Mutational analysis of a nanobody against a HicA family toxin

The target was a bacterial addiction module toxin of the HicA family.

Target sequence: MSKLPIIKARQLFKVLKLLGFTQTHGKGSHFFFAHPDGRTTVVPVHPKEDIGKGLLRAILRDIEISVDRLNDLLKSKL

Starting nanobody, numbered sequentially along its chain: QVQLQESGGGLVQAGGSLRLSCAASGRTISNYAVGWFRQAPGKEREFVATVLWSDGFIVYADFVKGRFTLSRDNAKNMVYLQMNSLKPEDTAVYYCGAKEVGDDYGFGGRMEYWGQGTQVTVSS

Structure prediction before any mutation:
Amino acid sequence: MSKLPIIKARQLFKVLKLLGFTQTHGKGSHFFFAHPDGRTTVVPVHPKEDIGKGLLRAILRDIEISVDRLNDLLKSKL
Amino acid sequence: QVQLQESGGGLVQAGGSLRLSCAASGRTISNYAVGWFRQAPGKEREFVATVLWSDGFIVYADFVKGRFTLSRDNAKNMVYLQMNSLKPEDTAVYYCGAKEVGDDYGFGGRMEYWGQGTQVTVSS
């Protein structure tokens, strides 16, 4: 059984960029990401802050990857 | 389901303006997150602008730099992209895309519906 990791927003930003998402600056702590295929997500968390579990699950749903896939990408070191 | 149709594209000289429209039918657009993407010849499609449903906040790609304004008219079921100070680099087919909003974080995910696109050509 895969556990949802506790990660900082900046770690998720690296995963998103690895997956082909482009970051666009929003206002404040709202970090927007879009993929050429039309997927988008918002990470409303300062880069140095942990992402809450509910929010992380919603982001993974937005970008259509599993917890296992996320864990694999985190292991690969960006 | 929703059907989308873009209009307002055309040929314009650099520095000029165009207003793109995205007409929705089938369902009210107020239930949808709507965004604009563009694709230039030989390049990947890229994000231009979107409205975040949950707070109404509008996000623009960095290259927009204040030149474009996204707006919505729910009564007419329309989304607009006002494009000012156009540059040759803005030449592309512009697409509107939409995603139904219906959950806790309803401003993200994959665009489910796309229009056919409208050509914008900016000459020097």

None of these binders was made or assayed, and all structures and effects on binding are computational predictions.

1. The starting design served as the template, the best design so far, for two CDR3 mutations, Y105N and G109H. Y105 had rested against target L55 and A58, and G109 had formed a backbone-to-backbone hydrogen bond with target T40. The variant ranked far worse and had no reliable binding pose. Losing the aromatic ring or the flexibility of glycine could have been responsible.

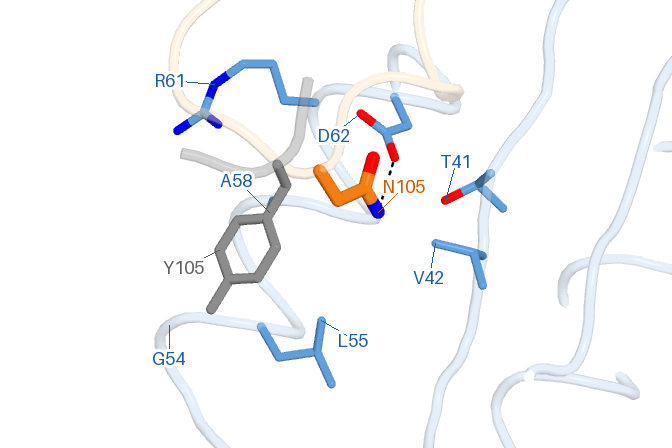
Y105N near target L55, A58 and R61, with the old side chain gray, the new one orange and target residues blue. The close-ups each come from a single predicted structure, whose polar contacts are dashed; a bond that most other predictions lack is treated as absent in the text.

2. G108Y, G109H and R110K altered consecutive CDR3 positions. G108 had grazed target T40, T41 and D62, G109 had bonded to T40, and R110 had formed salt bridges with target D37 and E64 while lying against the like-charged R39. The modelled interaction became much weaker. With no dependable pose, the loss could not be assigned to one mutation.

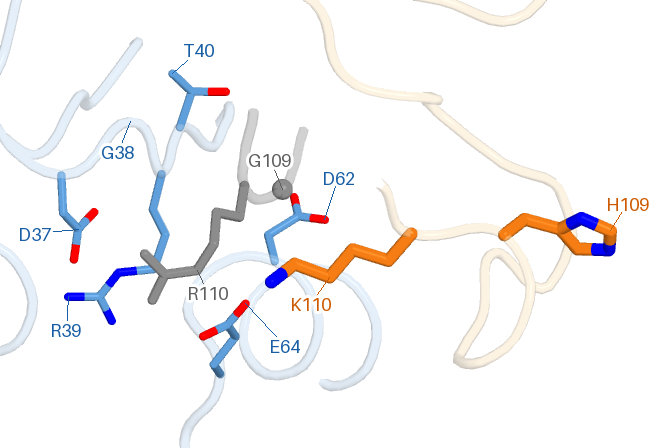
R110K and G109H, laid onto the template's pose, with target D37, R39, T40 and E64.

3. D103N removed the charge from a CDR3 residue that had formed a salt bridge with target R61, while G109S added a small side chain at the bond to T40. This pair ranked far below the template, and its placement on the target was uncertain. Either the missing charge or a less flexible loop might have contributed.

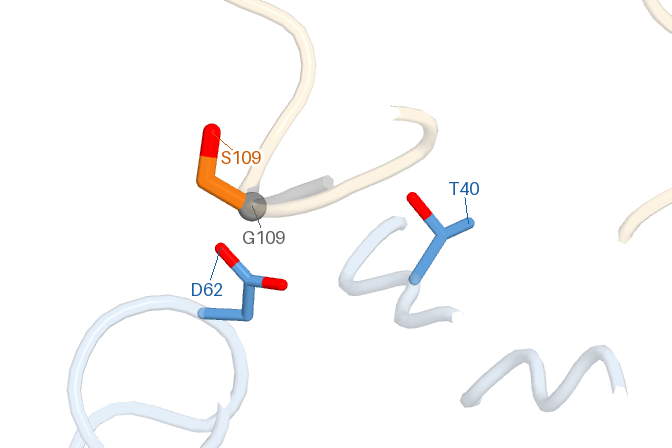
G109S beside target T40 and D62.

4. F107Y and G108D changed a CDR3 phenylalanine with no stable target contact and the glycine that had brushed target T40, T41 and D62. The ranking fell steeply, and no credible pose emerged. An aspartate near the acidic target D62 may have been repelled, although its effect was not isolated.

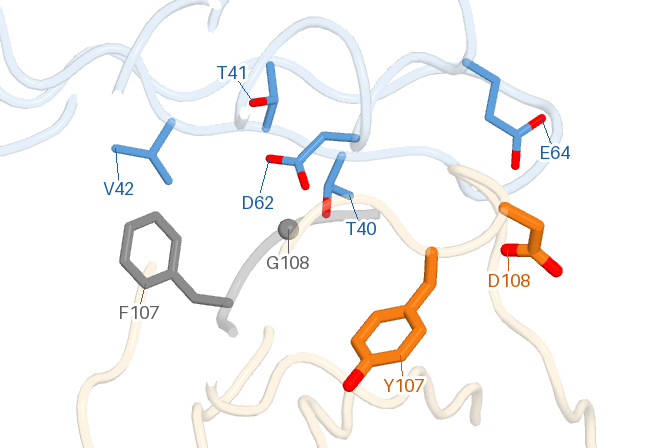
F107Y and G108D, laid onto the template's pose, near target T40, T41, V42 and D62.

5. F57Q replaced a CDR2 ring that had lain against target K27, and G109K placed a lysine at the backbone bond to T40. The result was a much weaker modelled interaction without a well-defined pose. Suspicion fell on binder position 109, shared with several earlier variants, but it had never been changed alone.

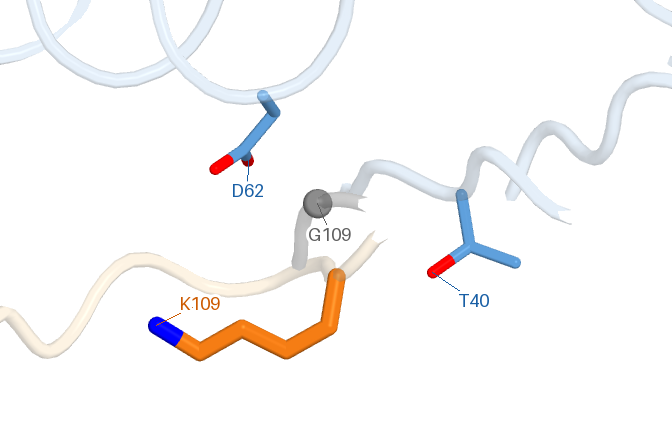
G109K beside target T40 and D62.

6. D103M exchanged the binder's salt-bridge partner for target R61 for a nonpolar residue, and was combined with G108D at the light contact with target T40, T41 and D62. The variant ranked far worse and could not be placed reliably. This second setback with G108D suggested that the aspartate was poorly tolerated.

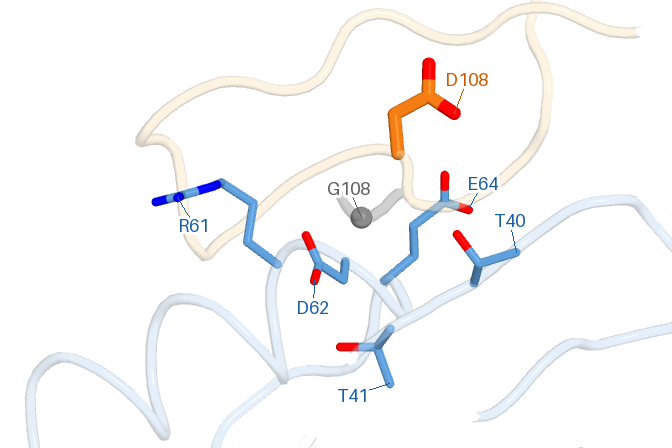
G108D, laid onto the template's pose, among target T40, T41, R61 and D62.

7. L52A and F57G shortened two CDR2 side chains. L52 had packed against target F32 and V42, and F57 against target K27. The modelled interaction grew stronger, and the variant became the template. A52 still touched F32, G57 made no lasting contact, and binder W53 now lay against target H30 and V42. Removing bulk probably let the tryptophan reach this surface, though neither mutation could be credited alone.

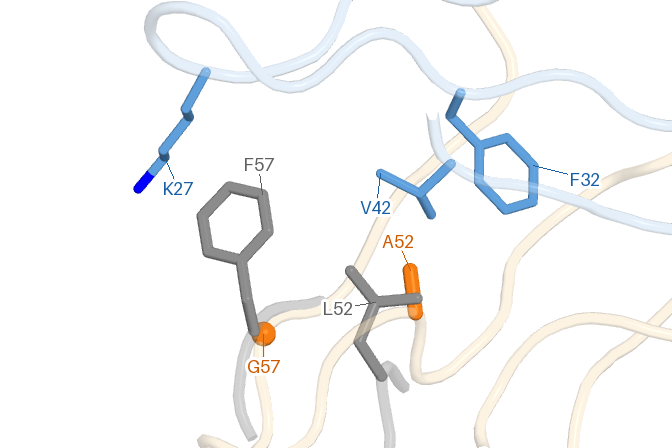
L52A and F57G with target K27, F32 and V42.

8. D103S, Y105F and G109D altered the binder residues that had engaged target R61, the L55 and A58 patch, and the T40 backbone, respectively. Together they ranked far worse, leaving no trustworthy pose. Y105F removed only a hydroxyl, so the other two seemed likelier causes, but this remained an inference.

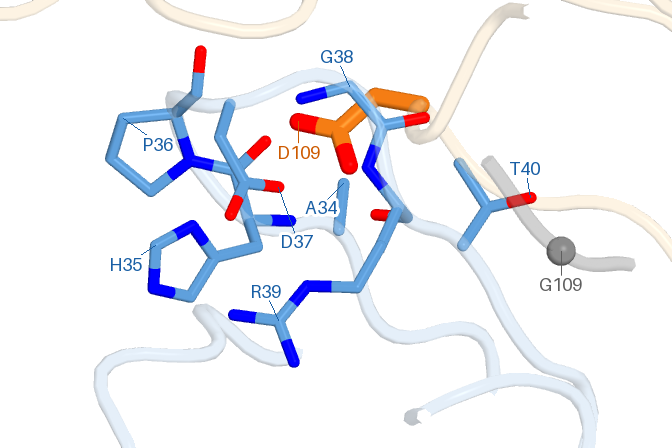
G109D, laid onto the template's pose, near target D37, G38, R39 and T40.

9. G108E alone replaced the glycine that had lightly touched target T40 and D62. It weakened the modelled interaction. E108 packed against target T40, T41 and V42, but binder W53 lost H30 and V42, and binder Y105 lost L55. A side chain here apparently gained local contact at the expense of the fit elsewhere, consistent with the poor showing of the aspartate and tyrosine variants.

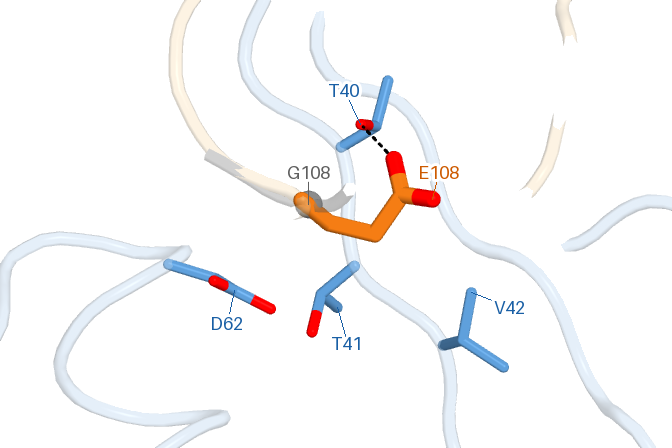
G108E with target T40, T41, V42 and D62.

10. R110W put an indole ring in place of the arginine that had bridged target D37 and E64 and lain along R39. The variant ranked far worse, with no convincing pose. Tryptophan cannot pair with carboxylates as arginine does, so the loss of charge, perhaps compounded by bulk, was the likely cause.

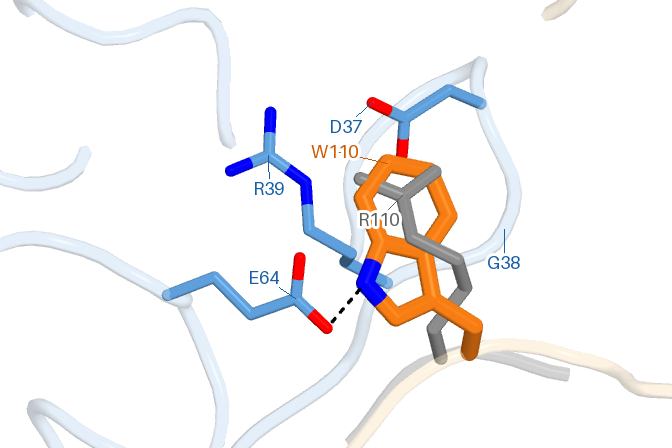
R110W with target D37, G38, R39 and E64.

11. Y105I, G109Y and R110K changed the binder's contacts with target L55 and A58, with the T40 backbone, and with D37, R39 and E64. The modelled interaction was weaker. I105 had no steady partner, K110 only packed on R39, and binder A52 and W53 lost their contacts. However, Y109 kept the backbone bond, and binder F107 gained hydrogen bonds to target T41 and V42 and packing on P44. Position 109 could therefore hold a large side chain, so simple crowding did not explain the earlier results there.

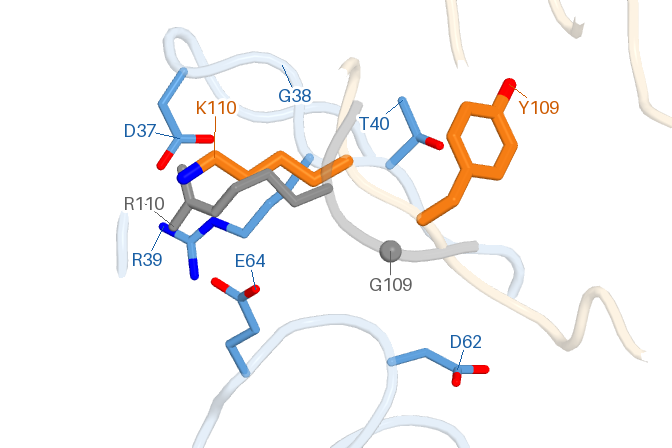
R110K and G109Y with target D37, R39, T40 and E64.

12. R110K was next made alone, retaining a positive charge where arginine had paired with target D37 and E64. It ranked worse than the template. K110 lay against target R39 and E64 but formed neither salt bridge. Charge alone seemed insufficient, probably because the longer reach and broad guanidinium group of arginine were needed to span both acids.

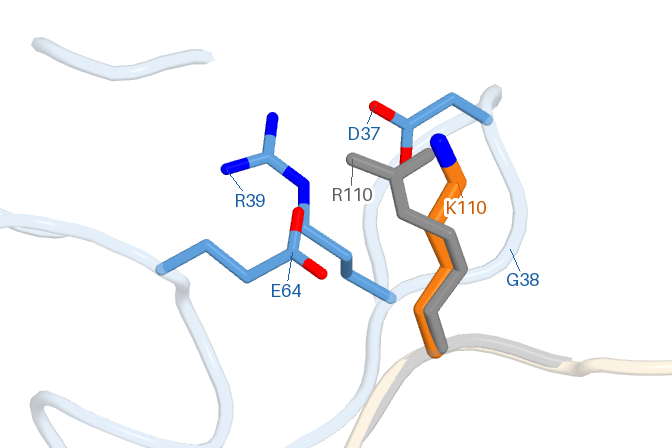
R110K with target D37, R39 and E64.

13. V101A, D103K and G106Y were combined in CDR3. Neither V101 nor G106 had made a stable contact, whereas D103 had paired with target R61. The variant ranked better and was adopted as the template. Y106 hydrogen-bonded to target H30 and packed against H30, V42 and P44, while A101 and K103 had no steady partners. Binder W53 lost V42, and Y105 lost L55 and A58. The tyrosine plausibly outweighed these losses, and the R61 salt bridge proved dispensable in this setting.

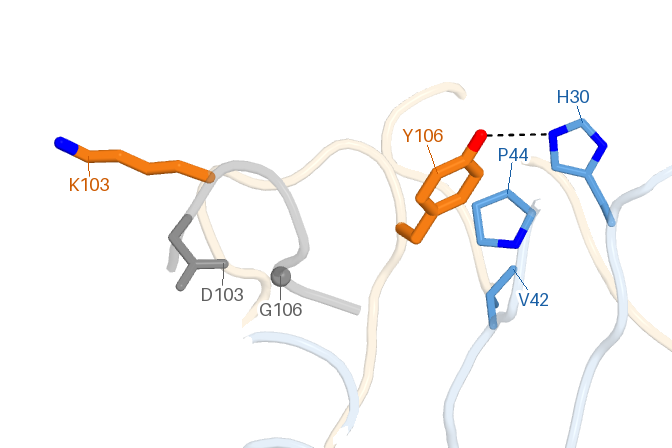
G106Y and D103K, with the old binder laid onto the new pose, and target H30, V42 and P44.

14. A52D introduced a charge where alanine had touched target F32, and F107R replaced a ring that had skimmed target T40 and V42. The modelled interaction weakened. D52 only grazed target H30 and V42, and R107 came close to the like-charged target R61. Binder Y106 gained a hydrogen bond to T40 but left V42 and P44. Both repulsion and lost nonpolar packing may have mattered.

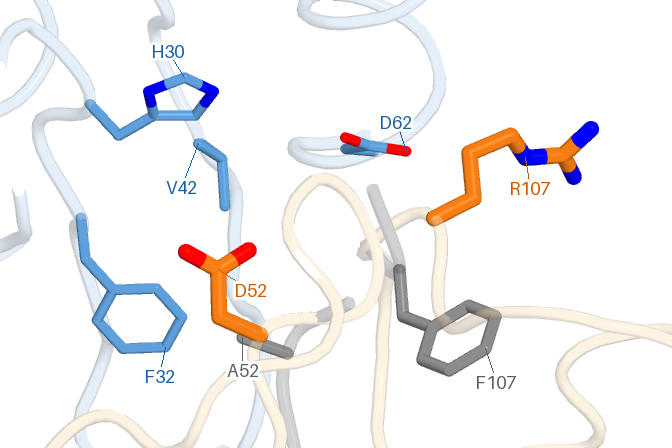
F107R and A52D with target H30, F32, V42 and D62.

15. V59T made a CDR2 contact with target F32 more polar, G109S altered the residue bonded to T40, and R110I replaced the partner of D37 and E64. The ranking dropped sharply, and the pose was unresolved. Given the single mutations at binder position 110, losing the arginine could have accounted for much of this.

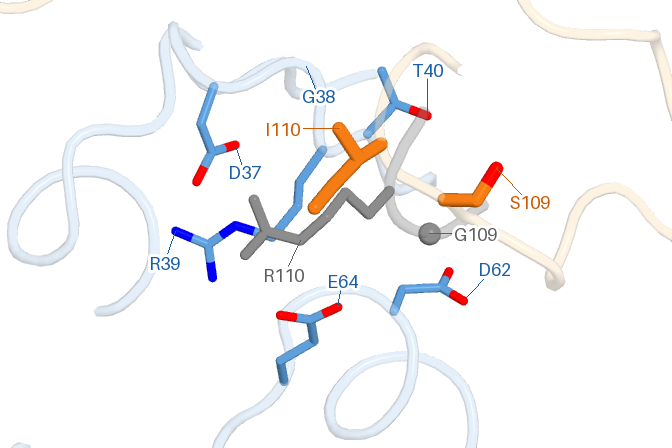
R110I and G109S with target D37, R39, T40 and E64.

16. D55G removed the side chain of a CDR2 aspartate that had no stable target contact. A stronger modelled interaction made this variant the template. G55 had no steady partner either, but binder W53 regained target V42, while framework D62 of the binder lost a hydrogen bond to target H25. The benefit was apparently indirect, perhaps because glycine let the loop settle around W53.

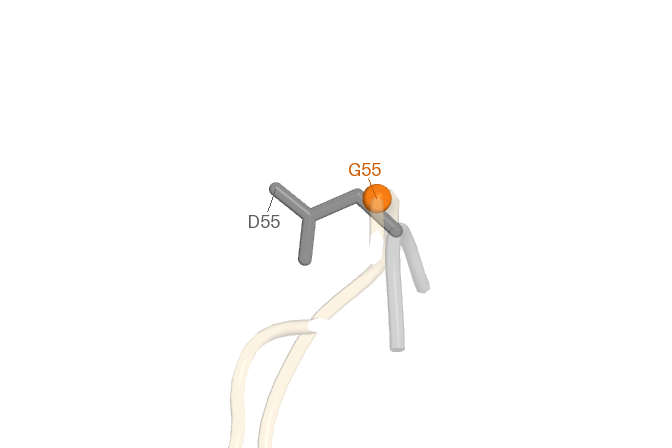
D55G, with no target residue near enough to be drawn.

17. Y106K replaced the tyrosine that had bonded to target H30 and packed on H30, V42 and P44. The variant ranked far worse. K106 found no lasting contact, binder T50 and A52 lost target F32, and W53 lost H30. The ring thus appeared to support the CDR2 contacts as well as its own, which a flexible, charged chain could not do.

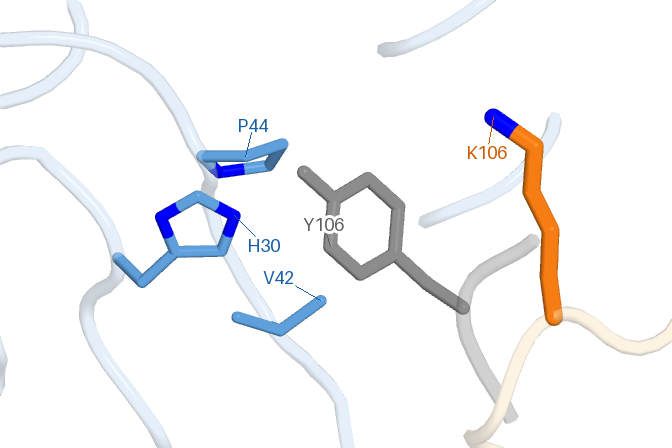
Y106K with target H30, V42 and P44.

18. A52L, A101V and Y106G restored three starting residues. A52 had touched target F32, A101 had no steady partner, and Y106 had covered target H30, V42 and P44. The modelled interaction became far weaker. L52 kept F32 and binder Y105 packed on target G54, L55 and A58, but G106 made no stable contact and W53 lost H30 and V42. As with Y106K, removing the tyrosine was the probable main cause, although the leucine may also have displaced W53.

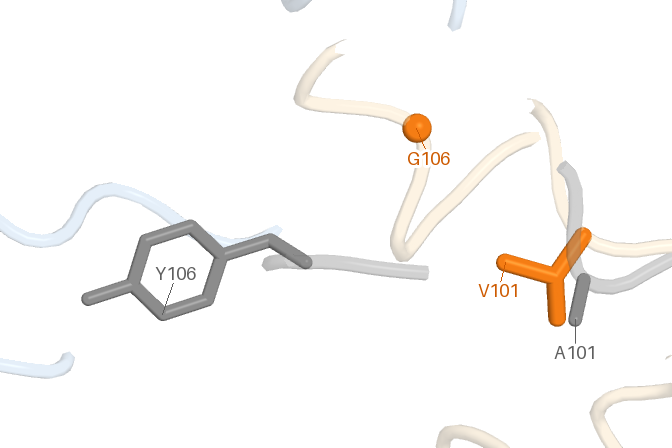
Y106G and A101V, with the old binder laid onto the new pose and no target residue near enough to be drawn.

The best design overall was variant 16, carrying L52A, D55G, F57G, V101A, D103K and G106Y. It ranked far better than the starting design, and its interface was predicted with confidence.

Final sequence: QVQLQESGGGLVQAGGSLRLSCAASGRTISNYAVGWFRQAPGKEREFVATVAWSGGGIVYADFVKGRFTLSRDNAKNMVYLQMNSLKPEDTAVYYCGAKEAGKDYYFGGRMEYWGQGTQVTVSS

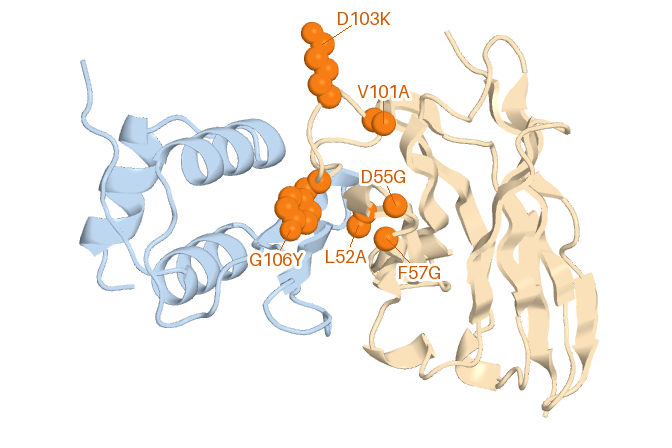
The final complex, with the target pale blue, the binder pale orange and side chains that differ from the start as orange spheres.

The predictions favored a binder that engaged the target's strands in three ways. First, arginine at binder position 110 bridged target D37 and E64, beside backbone bonds from G109 to target T40 and from M111 to target G38. Second, the aromatic binder residues Y106 and W53 covered target H30 and V42, with the tyrosine also reaching P44 and hydrogen-bonding to H30. Third, binder F47, T50, A52 and V59 provided largely nonpolar packing on target F32. Around these, framework F37, E44 and W114 contacted target P36 or G38, binder Y60 and D62 bonded to the target's T24–H25 loop, and binder K99 bonded to T40.

Small residues at binder positions 52, 55 and 57 were preferred, probably to accommodate W53, as was glycine at 108 and, less certainly, at 109. The modelled results argued against replacing R110 or Y106, even with lysine, and against an acidic residue at 108. More tentatively, they disfavored a charge at binder position 52 or a positive residue at 107 near target R61. Contacts with target K27, L55, A58 and R61 could be given up in designs that ranked better.